# Fitting a nanobody to a RelE/ParE family toxin

The surface covered here spans a loop near the target's N-terminus, the following strand and neighbouring helices. The target is a type II toxin-antitoxin system RelE/ParE family toxin from Trichonephila, possibly just one domain, and the binder is a nanobody.

Target sequence: MNQERLFYRVTQEKSVVKSLKKVPKMYSPAIQELMCHLEVDPLNASQKSLSGVHNGYIKRIGDWRIIYIVDPKNRTVNLVKMEQRKNVYK

Starting binder: EVQLQASGGGLVQPGGSLRLSCAASGIISSMQARSWYRQAPGKQREVVATIIRFGRTAYQDSVEGRFTISRDMAKNTVYLQMNSLKPEDTAVYFCNARAFSGEITDYWGQGTQVTVSS

The predicted pose of the binder on its target:
């Protein structure tokens, strides 16, 4: 039985495009590396799952977080949100 | 700006071979992947082969073992070597480049026709 071995197609919500304009350019290499990893093996690109969301994941890059959802059936990854973690310690 | 030019299509008998080329101008160092897609009459465009920036490749099951994607970094050119061609491979073939520099951008070349017929 043949199994398709195609990489994942990565998409992004408009809000993610806007948020990426705010991210310091020093993080561009890490974001590029994440994008490659998501195309190859998105279920293993992060060790942190998004609570309550099947195949939802959080990847931290500096004080920023990228939230994405993996659809293994359709072989897609959608970047749904990117946010800067605020300092919550007082 | 990135422009892609695909070439190398043609008419070939079953079992024959063709090599497609996709030359790129203005390639951005932010390239993530180069791919070949095909679209047969009445069907949706489908991905055939991909090479990602670190050199790993992936193939559609129906072409694995018969098709090989490769690249020449110096010429900014990606190739698809198609061997053991079948009538089912008849389609317009398109090359694609995917870049990321904050936004995912797909660049498409014009199609090149491949016809496999006796």
């Amino acid at each position: 039985m043949n199994q398709e071995r195609l990489f994942y197609r990565v998409t992004q919500e408009k809000s993610v495009v806007k948020s990426l304009k705010k991210v310091p350019k020093m993080y561009s290499p890490a974001i590029q590396e994440l994008m490659c990893h998501l195309e190859v093996d998105p279920l293993n690109a992060s060790q942190k799952s998004l609570s309550g969301v099947h195949n939802g994941y959080i990847k931290r890059i500096g004080d920023w977080r990228i939230i994405y959802i993996v659809d293994p059936k359709n072989r897609t990854v959608n970047l749904v949100k990117m946010e800067q973690r605020k300092n919550v310690y007082k | 700006e990135v422009q892609l030019q695909a070439s190398g299509g043609g008419l070939v008998q079953p079992g024959g071979s063709l090599r497609l080329s996709c030359a790129a101008s203005g390639i951005i160092s932010s390239m993530q992947a180069r791919s070949w897609y095909r679209q047969a009459p009445g069907k949706q465009r489908e991905v055939v082969a991909t090479i990602i920036r670190f050199g790993r490749t992936a193939y559609q099951d129906s072409v694995e073992g018969r098709f090989t994607i490769s690249r020449d970094m110096a010429k900014n050119t990606v190739y698809l070597q198609m061997n053991s061609l079948k009538p089912e491979d008849t389609a317009v073939y398109f090359c694609n480049a995917r870049a990321f520099s904050g936004e995912i951008t797909d660049y498409w070349g014009q199609g090149t026709q491949v016809t496999v017929s006796s």

All structures and binding outcomes here are computed predictions, not laboratory measurements. Each variant is built on and compared with the reference, the best design so far. Edits are always in the binder, which is numbered sequentially rather than by an antibody scheme.

## 1. Positions 31, 58 and 104

Q: If you try M31I, A58K and I104F together, what outcome would you anticipate?

A: A large improvement in predicted binding; this variant becomes the reference. In CDR2, Lys58 adds target Leu6 to alanine's contact with Phe7. In CDR3, Phe104 keeps target Val10 and Met35 but gives up Thr11 and Gln12. Position 31 makes no consistent contact either way. Broader packing over the target's loop may help, but no single edit can be credited.

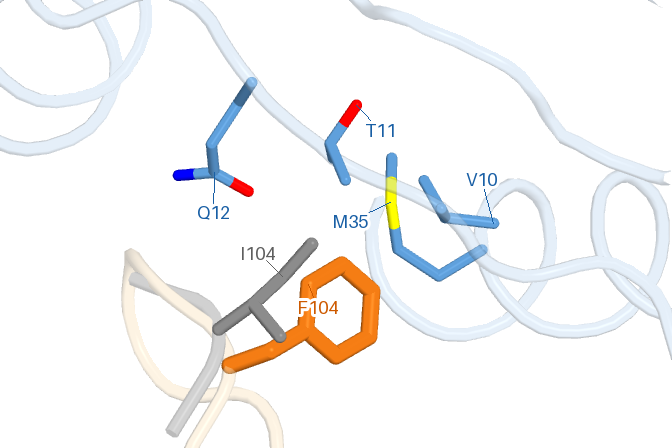
I104F beside target Val10, Thr11, Gln12 and Met35, with the old side chain gray, the new one orange and target residues blue. In every panel, a dashed line is a polar contact in that particular model; only those that persist from model to model count as bonds in the text.

## 2. Positions 30, 100 and 102

Q: Would S30A, F100Y and G102S be expected to raise or lower binding?

A: Lower it sharply, most likely. CDR3's Phe100 lies against target Leu20, Ile31 and Met35; tyrosine loses Leu20 and picks up Gln12 and Gln32. Positions 30 and 102 keep their contacts. The hydroxyl may suit this greasy patch poorly, though its effect is not isolated.

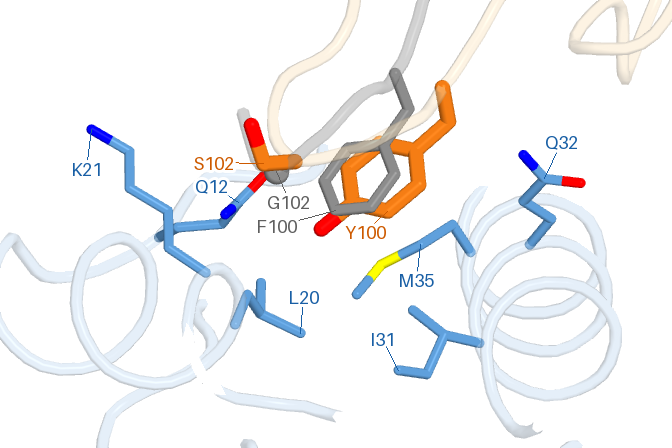
F100Y and G102S near target Gln12, Leu20, Ile31 and Met35.

## 3. Position 98

Q: Does R98W compromise binding?

A: Yes, predicted binding suffers badly. CDR3's Arg98 forms a salt bridge with target Glu39, while sitting near the like-charged Arg5. Tryptophan rests on target Arg9 instead, and binder Phe100 loses target Met35, suggesting that the bulky ring disturbs neighbouring packing.

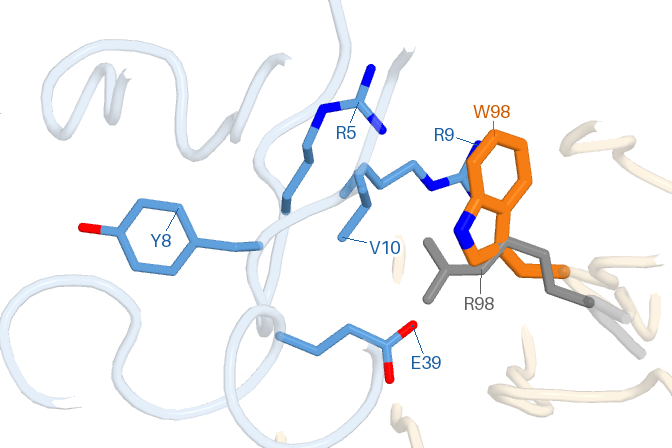
R98W with target Arg5, Arg9 and Glu39.

## 4. Positions 29, 54 and 100

Q: Would you expect S29H, F54L and F100E to destabilise the complex?

A: Yes, probably severely. The variant has no reliable modelled placement, so its contacts cannot be read. Putting a charge against target Leu20, Ile31 and Met35 is a plausible cause, but the other edits may contribute.

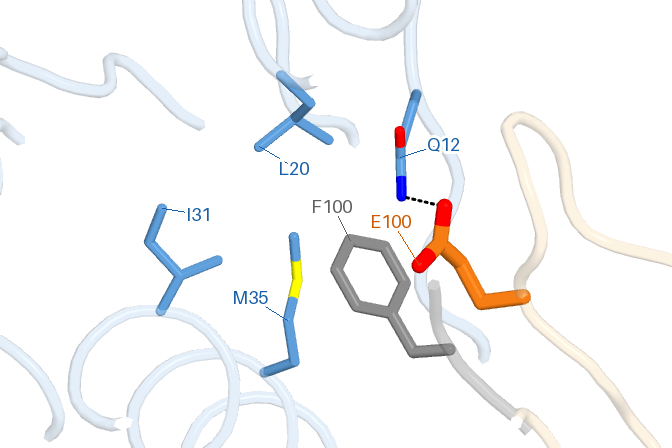
F100E with target Gln12, Leu20, Ile31 and Met35.

## 5. Position 98

Q: Is predicted binding worse or better with R98N?

A: Worse. Asparagine only grazes target Arg5 and Glu39. This short, polar side chain seems to surrender arginine's salt bridge without offering useful packing in return.

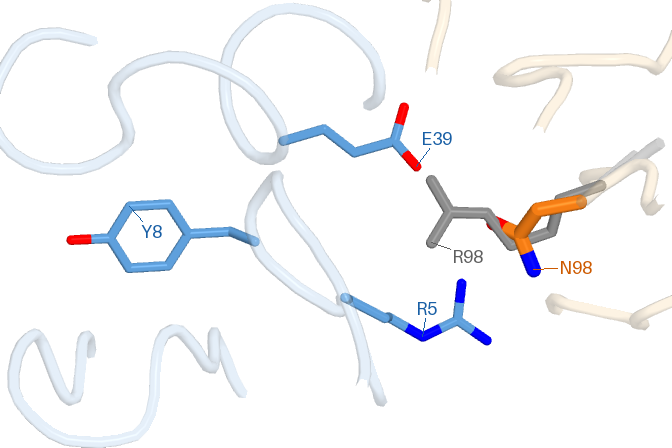
R98N with target Arg5, Tyr8 and Glu39.

## 6. Position 54

Q: What would you anticipate from F54L alone?

A: A decline in predicted binding. CDR2's Phe54 covers target Glu33, Cys36 and His37, whereas leucine reaches only Cys36. In this reference, the smaller side chain probably covers too little of the helix.

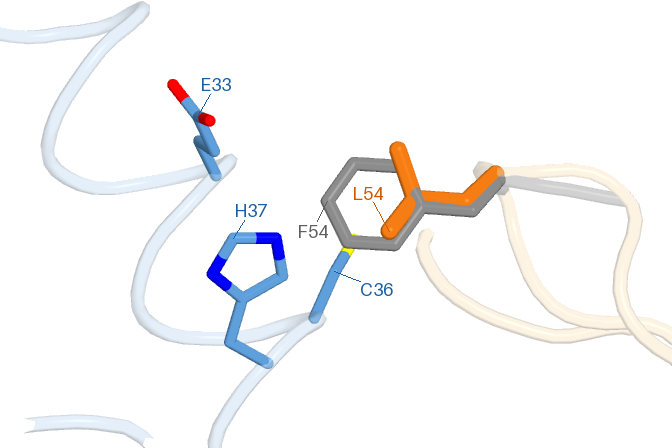
F54L with target Glu33, Cys36 and His37.

## 7. Positions 50, 54 and 59

Q: Should T50N, F54W and Y59K raise or lower binding?

A: Lower it, most likely. Trp54 adds target Val40, Asn50 still meets Phe7, and position 59 remains peripheral. Elsewhere, binder Arg98 loses its salt bridge to target Glu39. Wider coverage at 54 does not ensure a gain, and the responsible edit is unclear.

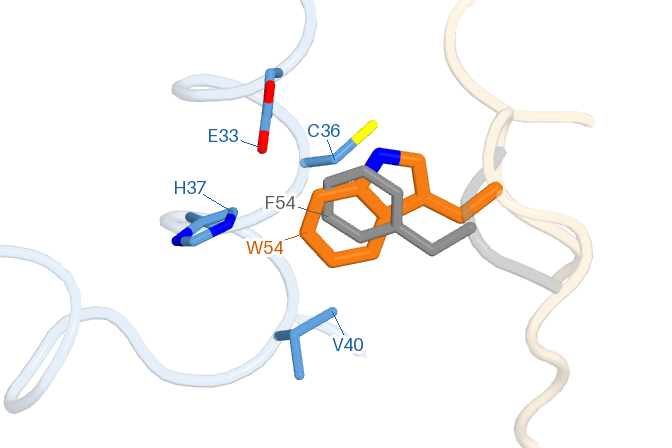
F54W with target Glu33, Cys36, His37 and Val40.

## 8. Position 100

Q: Does F100W compromise binding?

A: Yes, the prediction is weaker. Tryptophan retains target Leu20, Ile31 and Met35 and hydrogen-bonds to Gln12. However, target Gln32 loses hydrogen bonds to both this position's backbone and binder Arg53. The larger ring may shift the fit.

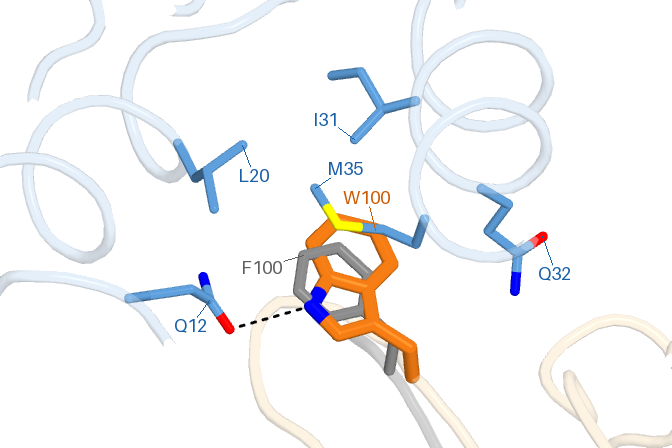
F100W with target Gln12, Leu20, Ile31, Gln32 and Met35.

## 9. Position 98

Q: Would you expect R98L to destabilise the complex?

A: No, it is likely stabilised, and this variant becomes the reference. Leucine gives up the bridge to target Glu39 but packs against Arg5 without repelling it, while binder Ile52 gains contact with Glu39. Since asparagine and tryptophan also remove the charge yet fare worse, moderate size and nonpolar character probably matter too.

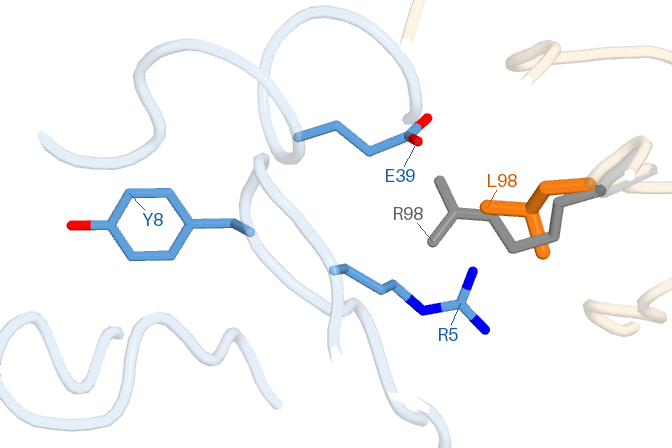
R98L with target Arg5, Tyr8 and Glu39.

## 10. Position 57

Q: Is predicted binding worse or better with T57Y?

A: Much worse. CDR2's Thr57 only brushes target Phe7, yet with tyrosine the model finds no convincing arrangement of the complex. The contacts do not explain why.

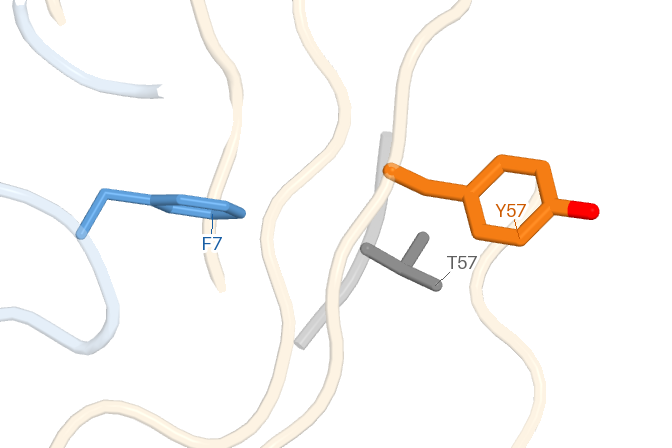
T57Y beside target Phe7.

## 11. Position 102

Q: What outcome would you anticipate from G102F?

A: An improvement in predicted binding, making this the reference. Glycine's backbone hydrogen bond to target Gln12 gives way to a ring lying against Leu20 and Lys21. Covering leucine and lysine's hydrocarbon stem plausibly outweighs both that loss and binder Glu103's departure from target Val17.

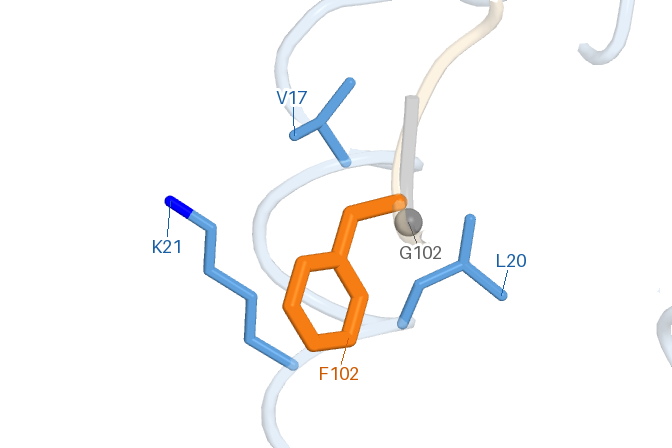
G102F with target Val17, Leu20 and Lys21.

## 12. Position 56

Q: Would R56N be expected to raise or lower binding?

A: Neither; it likely stays about level, and the reference stands. Asparagine keeps arginine's contact with target Phe7 and adds Val40, so this CDR2 position seems not to need a charge.

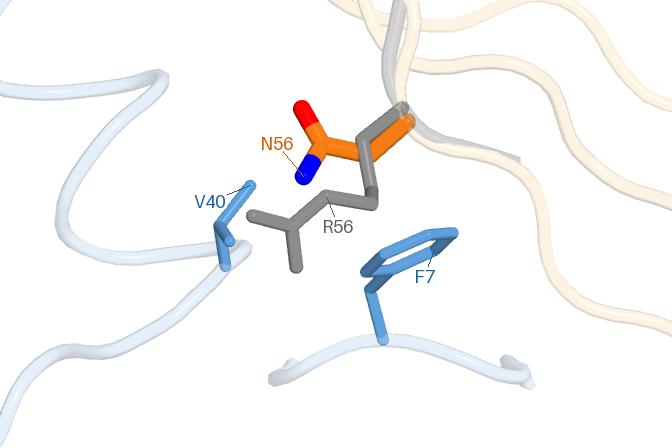
R56N with target Phe7 and Val40.

## 13. Position 53

Q: Does R53S compromise binding?

A: Yes, predicted binding falls steeply. Arginine packs against target Cys36, which serine scarcely reaches. Binder Ile52 also loses target Glu39, and binder Arg56 loses Phe7, suggesting that the long side chain helps seat CDR2.

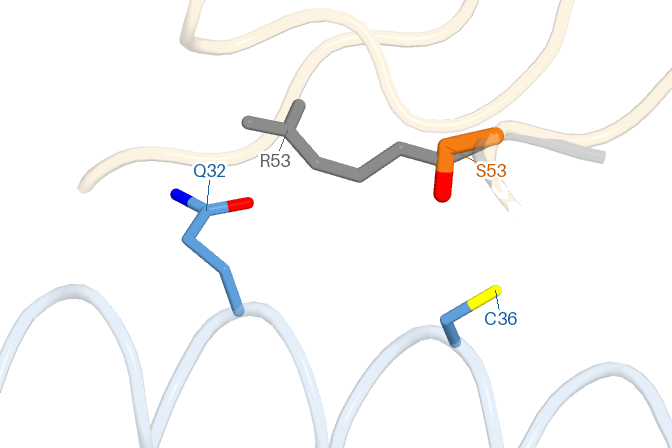
R53S with target Gln32 and Cys36.

## 14. Position 100

Q: Would you expect F100L to destabilise the complex?

A: Yes, probably greatly, and no dependable binding position emerges. Leucine is also nonpolar, so the patch of target Leu20, Ile31 and Met35 appears to need phenylalanine's size and flat shape as well.

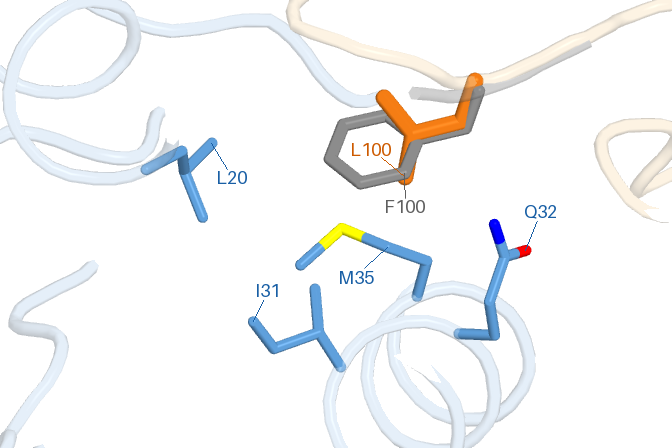
F100L laid onto the reference's pose, with target Leu20, Ile31, Gln32 and Met35.

## 15. Positions 33, 54 and 105

Q: Is predicted binding worse or better with A33S, F54L and T105K?

A: Neither, so the reference stays. Leu54 keeps target Cys36 and trades Val40 for His37. Ser33 skims target Glu39, and position 105 still has no lasting contact. F54L alone hurt earlier; the newer reference or the accompanying edits may cushion it.

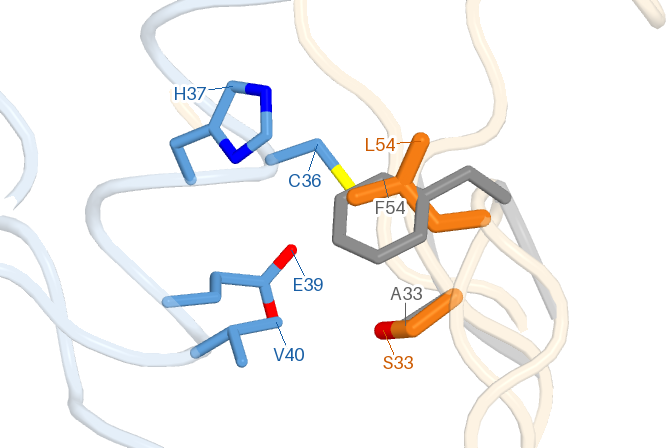
F54L and A33S with target Cys36, His37, Glu39 and Val40.

## 16. Position 33

Q: What would you anticipate from A33S alone?

A: Essentially no change in predicted binding, and the edit is not kept. Serine in CDR1 hydrogen-bonds to target Glu39, where alanine made no regular contact. Losses elsewhere, including binder Ile52's contact with target Cys36, may offset the gain.

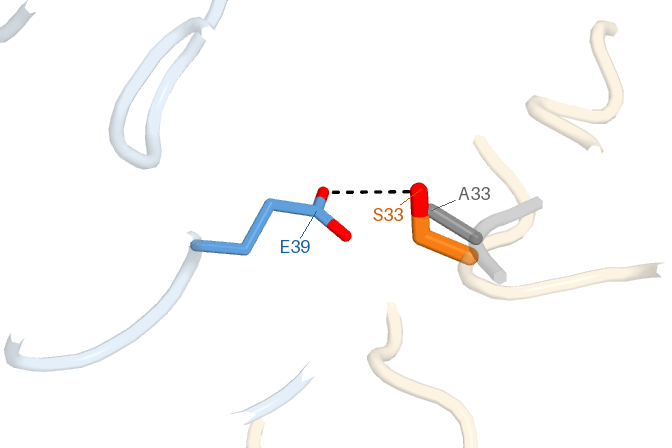
A33S beside target Glu39.

## What the target wants

The best design is variant 11, carrying M31I, A58K, R98L, G102F and I104F. Its interface is confidently modelled, and its predicted binding is far better than the start's.

Final binder: EVQLQASGGGLVQPGGSLRLSCAASGIISSIQARSWYRQAPGKQREVVATIIRFGRTKYQDSVEGRFTISRDMAKNTVYLQMNSLKPEDTAVYFCNALAFSFEFTDYWGQGTQVTVSS

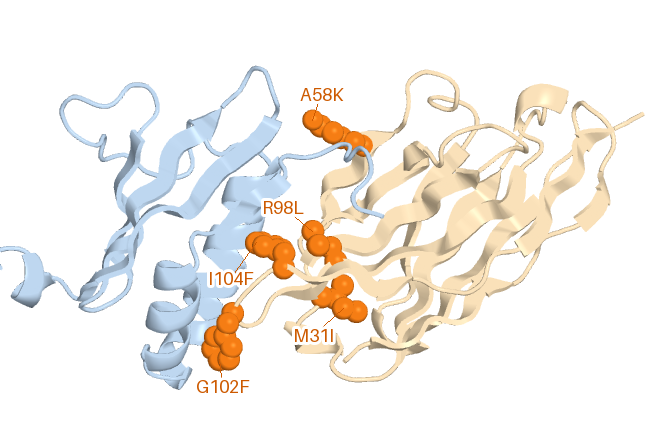
The whole final complex, with the target pale blue, the binder pale orange and side chains that differ from the start as orange spheres.

In CDR3, the predictions favor nonpolar packing: Phe100 on target Leu20, Ile31 and Met35, Phe102 on Leu20 and Lys21, and medium-sized Leu98 against Arg5. Phe104 covers target Val10 and Met35, though its benefit is never tested alone.

In CDR2, they favor long Arg53 and, less strictly, Phe54 over target Cys36. Binder Thr50, Ile52, Arg56 and Lys58 surround target Phe7, with asparagine tolerated at 56.

The predictions argue against replacing Phe100, shortening Arg53 to serine, placing tyrosine at 57, or putting bulky tryptophan or short, polar asparagine at 98. An extra hydrogen bond counts for little when the surrounding fit is disturbed.